A proline sits at the start of a helix in the ArsR family transcriptional regulator from Alphaproteobacteria, its ring forming part of a site lined with leucines and alanines. That site is the target for a helical minibinder of 68 residues.

Target sequence: MRQDVKPEFCCAHKPMALGLAALSHPARIEILRHVSGLHASCCKDVVGHLRLAQSTVSQHLKVLVEAGLLRMRPEGQSSRYEVDTEALGSLASELAELASACSNAQNMKSLHSNDGKRGPALND

Starting binder: PPPPSSEAEAMRELMRAGRKLGEMPREDLRDLAEILARFAGADGPEARERFYELLLMLARAAREMEAQ

The two are predicted to dock like this:
């Protein structure tokens, strides 16, 4: 009902953070799978697939379009949604680089693993 | 210490996304990893596993920062 639909990101633009936030919801993952599989789909098709209220699906589609992961184009009386494959590929590449950076930071923490107090007196 | 930079804000936004990832069932994270691997042009078991581990690492990092 009251969804936390963040309309605009107000910080320095970070396409990866925007894209990741857009994908951090199970319904939006399912929408992306559906649209990418075989179906450039209108909202009505997506609603039928997900069994969510139409207004909820519409909000999710808007989030995905605003994040640049879907493109909307008019087709006759309805709108069709298609995956922006280039945007998804860029997001995937940026995520891979971020994980490498996080792994490096944890690696340095690992080198100092431990309590810092080794072998205190045993209680047994 | 100097005032926070736009990079610090970007990192904070990313950690918020990581927290949302940690709230998702693992099955959904696997679906996301498959999507990412496919659209990165390297679809295959190794790429899917790599993306899945990346998502779990982000979720864990966000949770660890919050617990501190």
């Amino acid at each position: 009902m009251r969804q936390d639909v963040k309309p605009e990101f107000c910080c320095a633009h970070k396409p990866m953070a925007l894209g990741l936030a857009a994908l951090s919801h199970p319904a939006r993952i399912e929408i992306l799978r559906h649209v990418s599989g075989l179906h450039a789909s209108c909202c009505k098709d997506v609603v039928g697939h997900l069994r969510l209220a139409q207004s909820t699906v519409s909000q999710h589609l808007k989030v995905l379009v605003e994040a640049g992961l879907l493109r909307m184009r008019p087709e006759g009386q309805s709108s069709r949604y298609e995956v922006d494959t280039e945007a998804l590929g860029s997001l995937a590449s940026e995520l891979a680089e971020l994980a490498s950076a996080c792994s490096n930071a944890q690696n340095m923490k690992s080198l100092h693993s431990n309590d810092g107090k080794r072998g205190p007196a045993l209680n047994d | 210490p100097p005032p926070p930079s736009s990079e610090a804000e970007a990192m904070r936004e990313l950690m918020r996304a990581g927290r949302k990832l940690g709230e998702m069932p693992r099955e959904d994270l696997r679906d996301l990893a498959e999507i990412l691997a496919r659209f990165a042009g390297a679809d295959g078991p190794e790429a899917r596993e790599r993306f899945y581990e990346l998502l779990l690492m982000l979720a864990r990092a966000a949770r660890e920062m919050e617990a501190q």

Every structure and every effect on binding described here comes from computation, with no experiment behind it. Each step makes one or more swaps in the parent, the best design so far, and is compared with it.

The first step is K20E, in the binder's first helix, where the lysine rests against target S24. The variant ranks lower. Glutamate only grazes target A21 and S24, and binder M24 loses its hold on target H25 and P26. New contacts from the second helix, including a salt bridge from binder E34 to target R33, do not make up for this. A shorter, acidic side chain may support this edge of the interface less well.

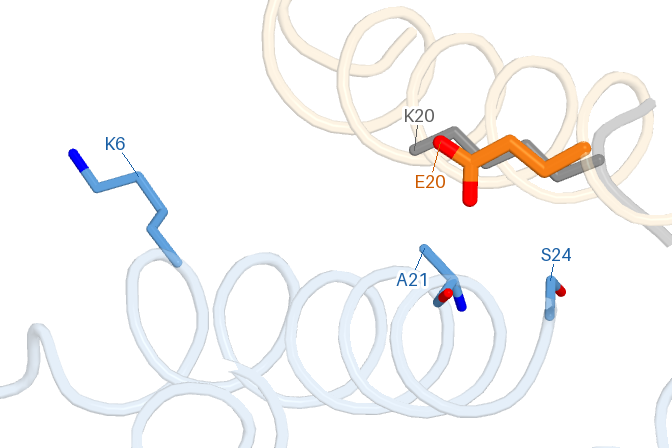
K20E, with the old side chain in gray, the new one in orange, and target K6, A21 and S24 in blue. Throughout, dashed lines are the polar contacts of just the one model drawn; the text counts only contacts that most of the models share.

K20R replaces the same lysine beside target S24, and is predicted to be tolerated. Arginine keeps the contact, suggesting that either long, positive side chain can do the job. A tie leaves the parent in place, so lysine stays.

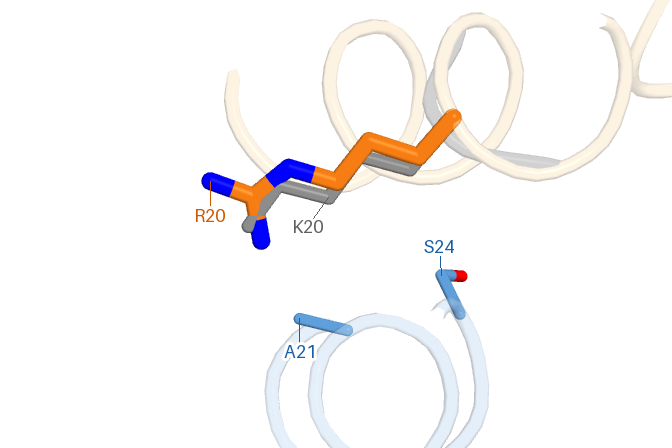
K20R near target A21 and S24, with the old binder laid onto the new pose.

Earlier in that helix, A10Y enlarges an alanine that just brushes target K14. The ranking is essentially unchanged. Tyrosine reaches target H13 and M16, but the binder shifts: its L21 leaves target L20, and its L36 trades target L95 for L91. The gains and losses may simply cancel.

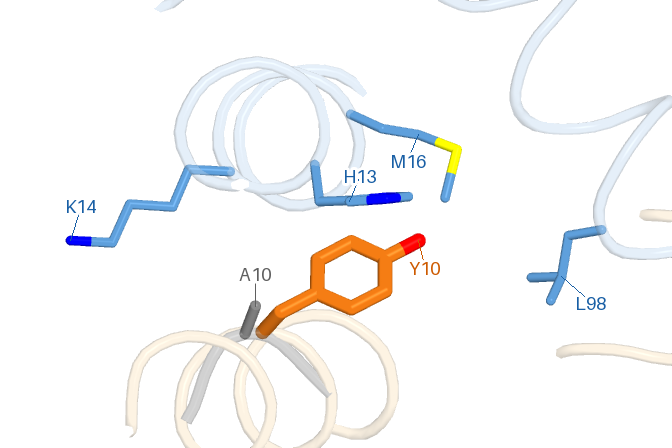
A10Y with target H13, K14, M16 and L98, the old binder superimposed on the new pose.

In the third helix, L58M changes a leucine that lies against target L98. The modelled interface deteriorates. Methionine meets target L20 instead, while binder M24 loses target H25 and I29. Although both side chains are hydrophobic, branched leucine probably seats the helix better than flexible methionine.

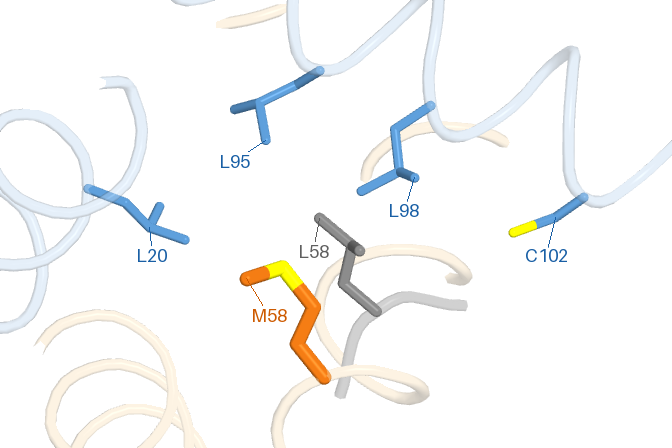
L58M among target L20, L95, L98 and C102.

L14F puts an aromatic ring where a first-helix leucine touches target M16 and L98. This is predicted to diminish binding sharply. No reliable bound arrangement emerges, so there are no new contacts to inspect. The leucine bridges distant parts of the target chain, and the space between them may be too tight for a rigid ring.

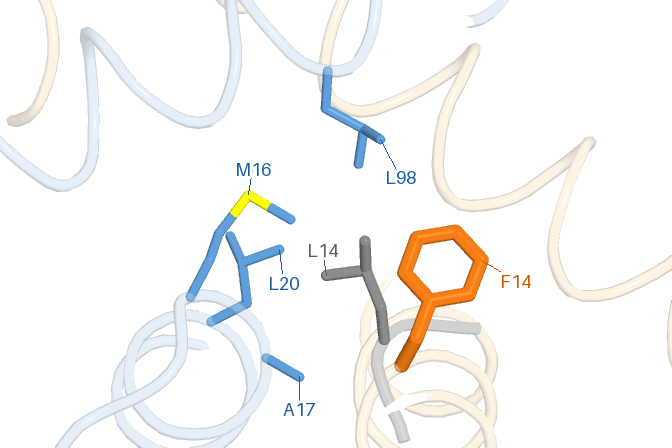
L14F with target M16, A17, L20 and L98.

F39L makes the opposite exchange in the second helix, where phenylalanine spans target S36, V83, T85 and L88. The design ranks far lower, and its placement on the target is uncertain. Leucine plausibly lacks the flat face that this patch accommodates.

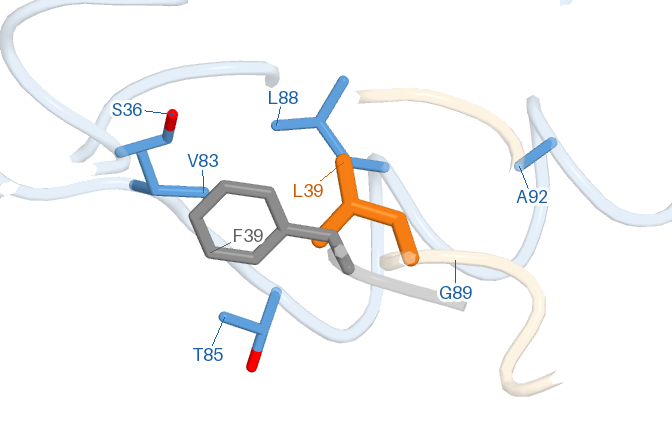
F39L beside target S36, V83, T85 and L88.

F51L applies that same swap to a third-helix phenylalanine touching target A92. The modelled interface holds steady. Leucine finds target L95 instead, so a smaller hydrophobic group seems adequate at this position. The parent keeps F51.

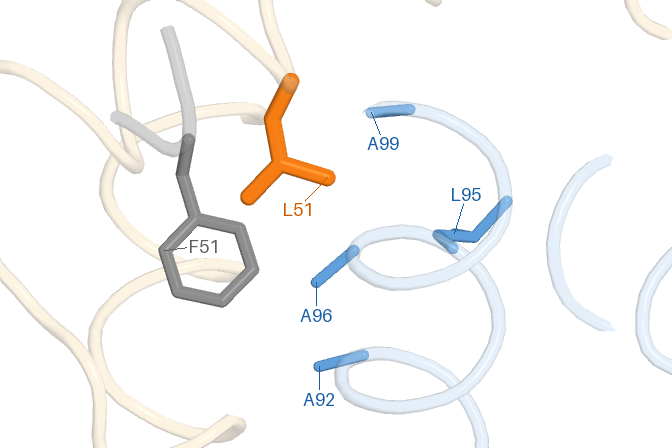
F51L facing target A92, L95, A96 and A99.

A10Q/F39H changes both the alanine near target K14 and the phenylalanine on target S36, V83, T85 and L88. The pair ranks level with the parent and is not kept. Glutamine skims target P15 and A17, while histidine retains target T85 and L88. Set beside F39L, this suggests that a flat ring matters more than hydrophobicity alone at position 39, though a contribution from A10Q cannot be excluded.

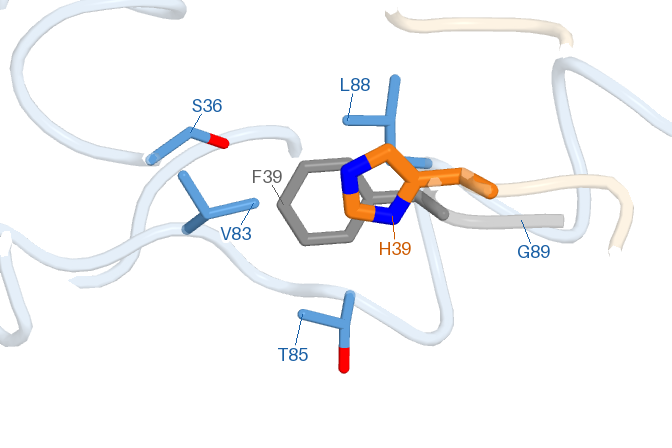
F39H with target S36, V83, T85, L88 and G89.

M24Y alters the loop between the binder's first two helices, where methionine lies across target S24, H25, P26 and I29. The swap is predicted to be severely damaging, and yields no trustworthy model of the complex. Methionine can probably bend around the proline and its neighbours in a way that bulky tyrosine cannot.

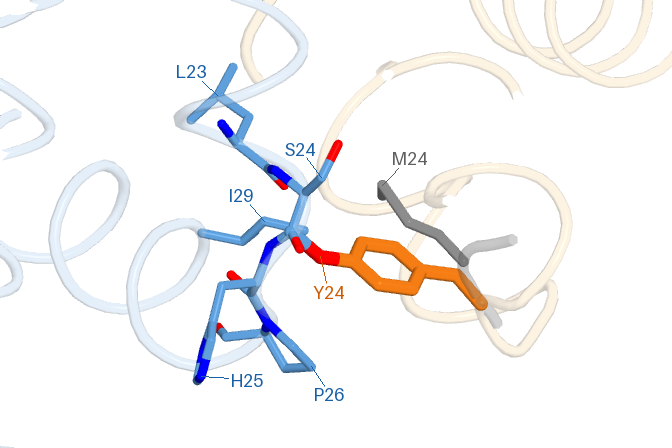
M24Y next to target L23, S24, H25, P26 and I29.

Early in the second helix, D28S replaces an aspartate that also touches target P26. The variant ranks higher and becomes the parent. Serine touches the same proline, so the contacts do not explain the gain. One possibility is that a small, neutral group is easier than a charged one to shield from water against a nonpolar ring.

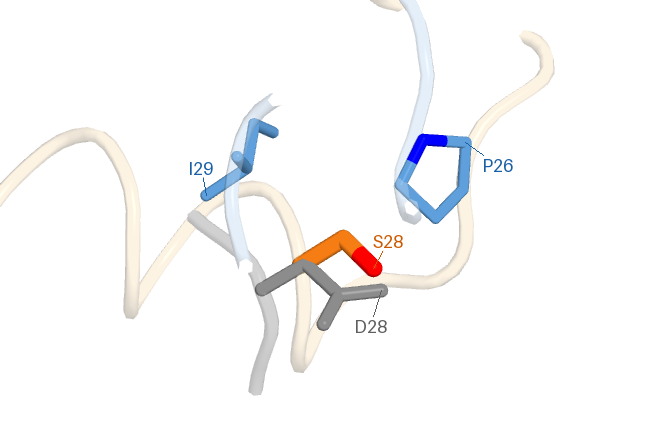
D28S beside target P26 and I29.

With S28 in place, R38Y changes a second-helix arginine in glancing contact with target S36. Predicted binding stays about the same. Tyrosine finds no lasting partner, so its ring appears to add nothing, and arginine remains.

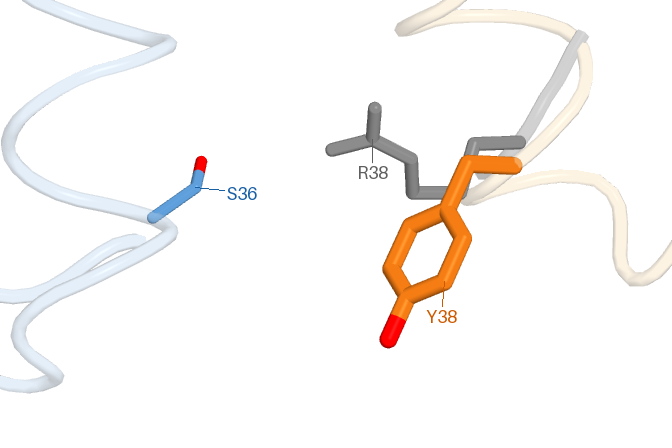
R38Y near target S36.

E13P swaps a first-helix glutamate that lightly touches target A17. It is predicted to be tolerated, but is not carried forward. Proline makes the same faint contact. It often disrupts helices, and the contacts do not reveal why it carries no clear cost here.

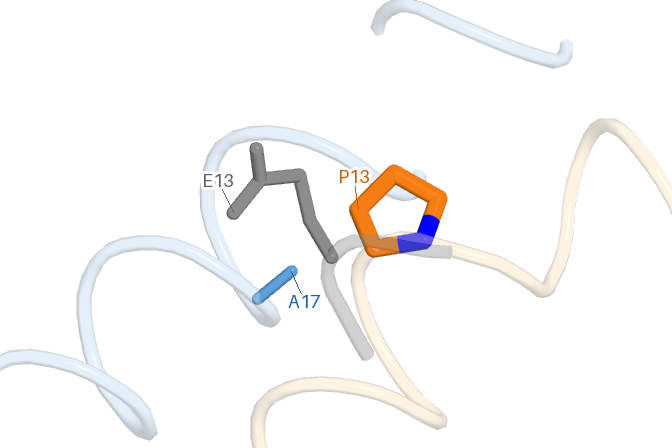
E13P opposite target A17.

Nearby, M11L replaces a methionine with no consistent partner on the target. The ranking hardly moves, and the parent stands. Leucine is equally unengaged, which fits a conservative change on the fringe of the interface.

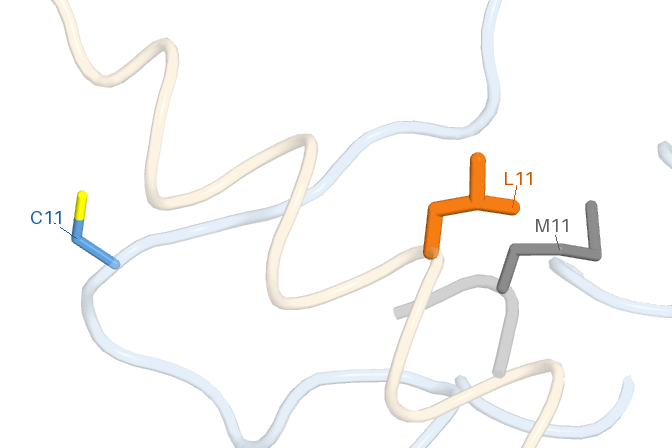
M11L with target C11.

A10I returns to the binder's alanine at position 10, which in this parent brushes target A17. The variant ranks alongside the parent and is set aside. Isoleucine makes only slight contact with target H13 and A17. Taken with tyrosine and glutamine, it suggests a position that has room for larger side chains but little use for them.

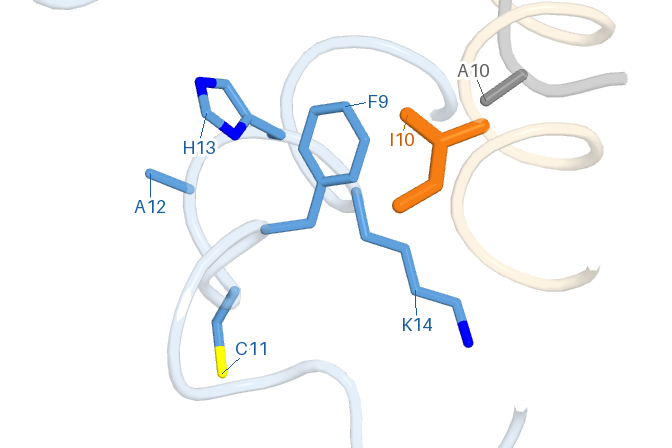
A10I alongside target F9, C11, A12, H13 and K14.

In the third helix, A61E adds a charge where alanine makes no regular contact with the target. The modelled interface improves, and the swap joins D28S in the parent. Glutamate has no stable partner in this model either. The differences appear in the first helix: binder A10 and E13 gain target H13 and L18, respectively, while binder L14 loses target M16 and A17. The benefit may be indirect, and these contacts leave its cause unclear.

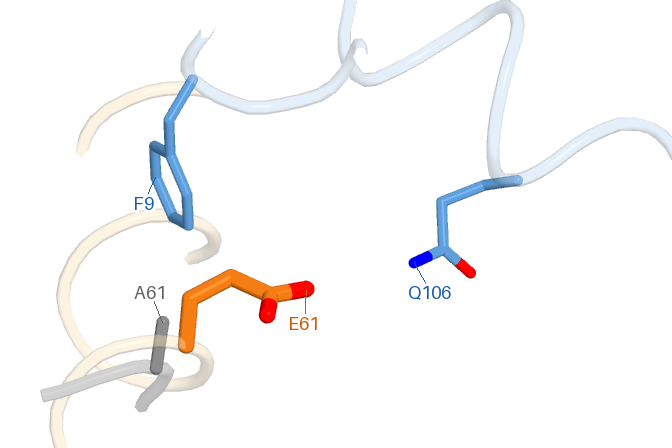
A61E with target F9 and Q106.

L36I moves the branch point of a second-helix side chain resting on target A92 and L95. The effect on predicted binding is negligible, so leucine stays. Isoleucine keeps both partners, suggesting that either shape fits. Elsewhere, binder A40 takes over target A92 from binder F51, and binder L14 and M57 pick up target A17 and F9, respectively.

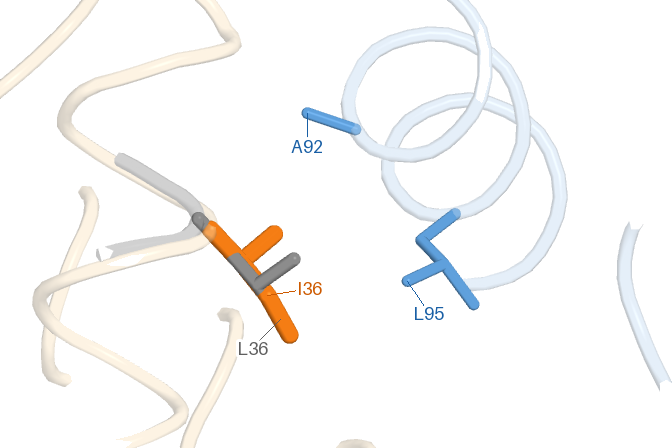
L36I against target A92 and L95.

D31I/L54F changes two helices at once. In the second, D31 forms a salt bridge with target R33 but sits near the negative charge of target E30. In the third, L54 touches target L95 and A99. Together the swaps are predicted to boost binding, and both enter the parent. Isoleucine lies against target I29 and R33, giving up the salt bridge while escaping the like charge. Phenylalanine keeps the leucine's partners and adds target L98. Binder A10, M11 and L14 also gain target A12, V5 and A17, respectively, as binder F51 leaves target A92. Broader hydrophobic contact is a likely reason, but this step alone cannot divide the credit.

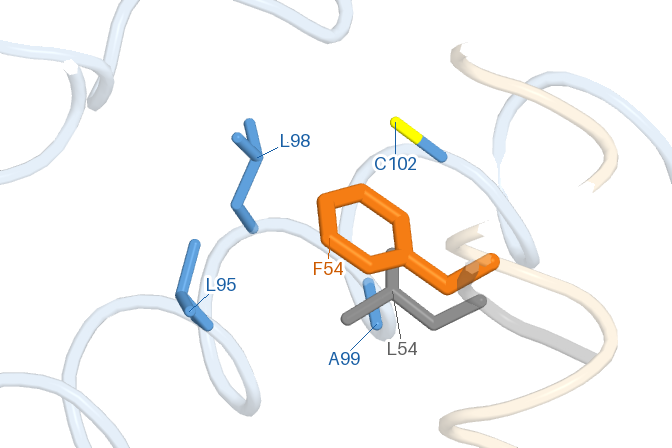
L54F among target L95, L98, A99 and C102.

I31D restores aspartate in place of the isoleucine on target I29 and R33, leaving F54 intact. The design ranks about the same, and the parent retains I31. The salt bridge to target R33 returns along with the proximity to target E30, so attraction and repulsion may roughly offset each other. Since undoing D31I changes so little, L54F probably supplies most of the previous gain, perhaps by filling more of the space beside the target's leucines.

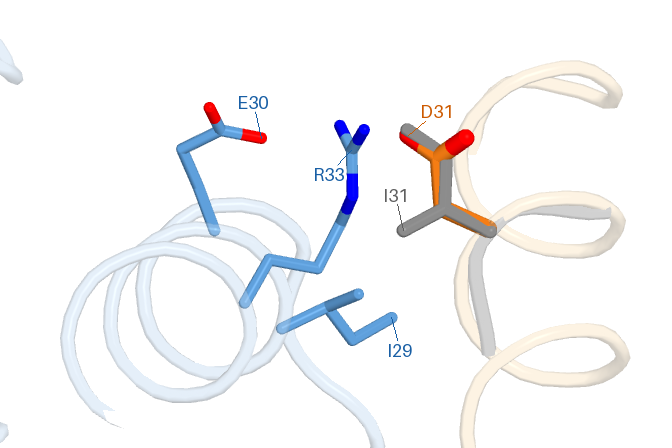
I31D beside target I29, E30 and R33.

K20Q/L32H replaces the binder's lysine, now just grazing target S24, and a second-helix leucine nestled against target L23 and I29. The modelled interface deteriorates badly. Neither new residue holds a contact, the binder shifts, and its A10 and M11 let go of target A12, H13 and V5. A polar histidine in a hydrophobic seat is the likelier cause, but the swaps are not tested separately, and K20E shows that position 20 can matter.

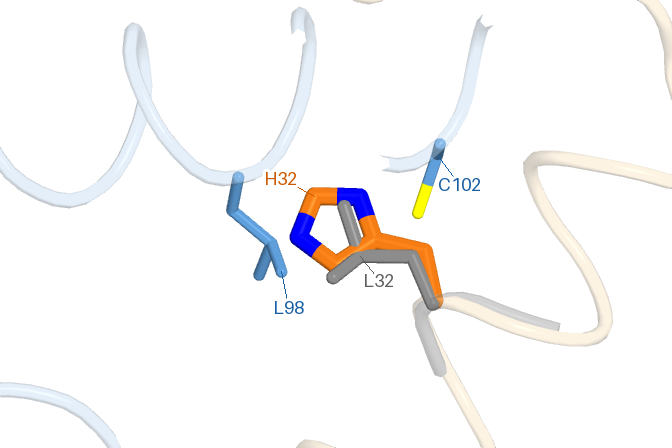
L32H with target L98 and C102, the old binder overlaid on the new pose.

The best design overall carries D28S/D31I/L54F/A61E. It ranks far higher than the start, and its interface is predicted with confidence.

Final binder: PPPPSSEAEAMRELMRAGRKLGEMPRESLRILAEILARFAGADGPEARERFYEFLLMLAREAREMEAQ

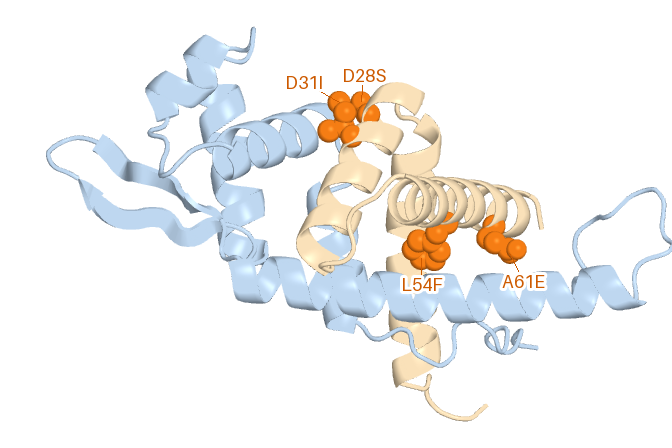
The whole final complex, with the target in pale blue, the binder in pale orange, and side chains that differ from the start as orange spheres.

The predictions favor a binder that covers this target with closely fitted, mostly hydrophobic side chains. Around target P26 and I29, that means flexible methionine at binder position 24, small neutral serine at 28 and probably leucine at 32. Position 31, facing target R33, accepts isoleucine or aspartate. The patch at target T85 and L88 appears to want a flat ring from binder position 39, and the surface of target L95, L98 and A99 favors phenylalanine at 54.

Leucine is the preferred shape among those tried at binder positions 14 and 58, both of which meet target F9 in the final model, whereas 36 and 51 each allow a second hydrophobic option. At the edges, the predictions favor lysine or arginine at 20 and glutamate at 61, which in the final complex forms a salt bridge with target K6 despite lying near target E8. Binder positions 10, 11, 13 and 38 are indifferent to the swaps tried.

The changes to avoid in the binder are bulky rings at 14 and 24, leucine at 39, methionine at 58, glutamate at 20 and, with less certainty, a polar side chain at 32.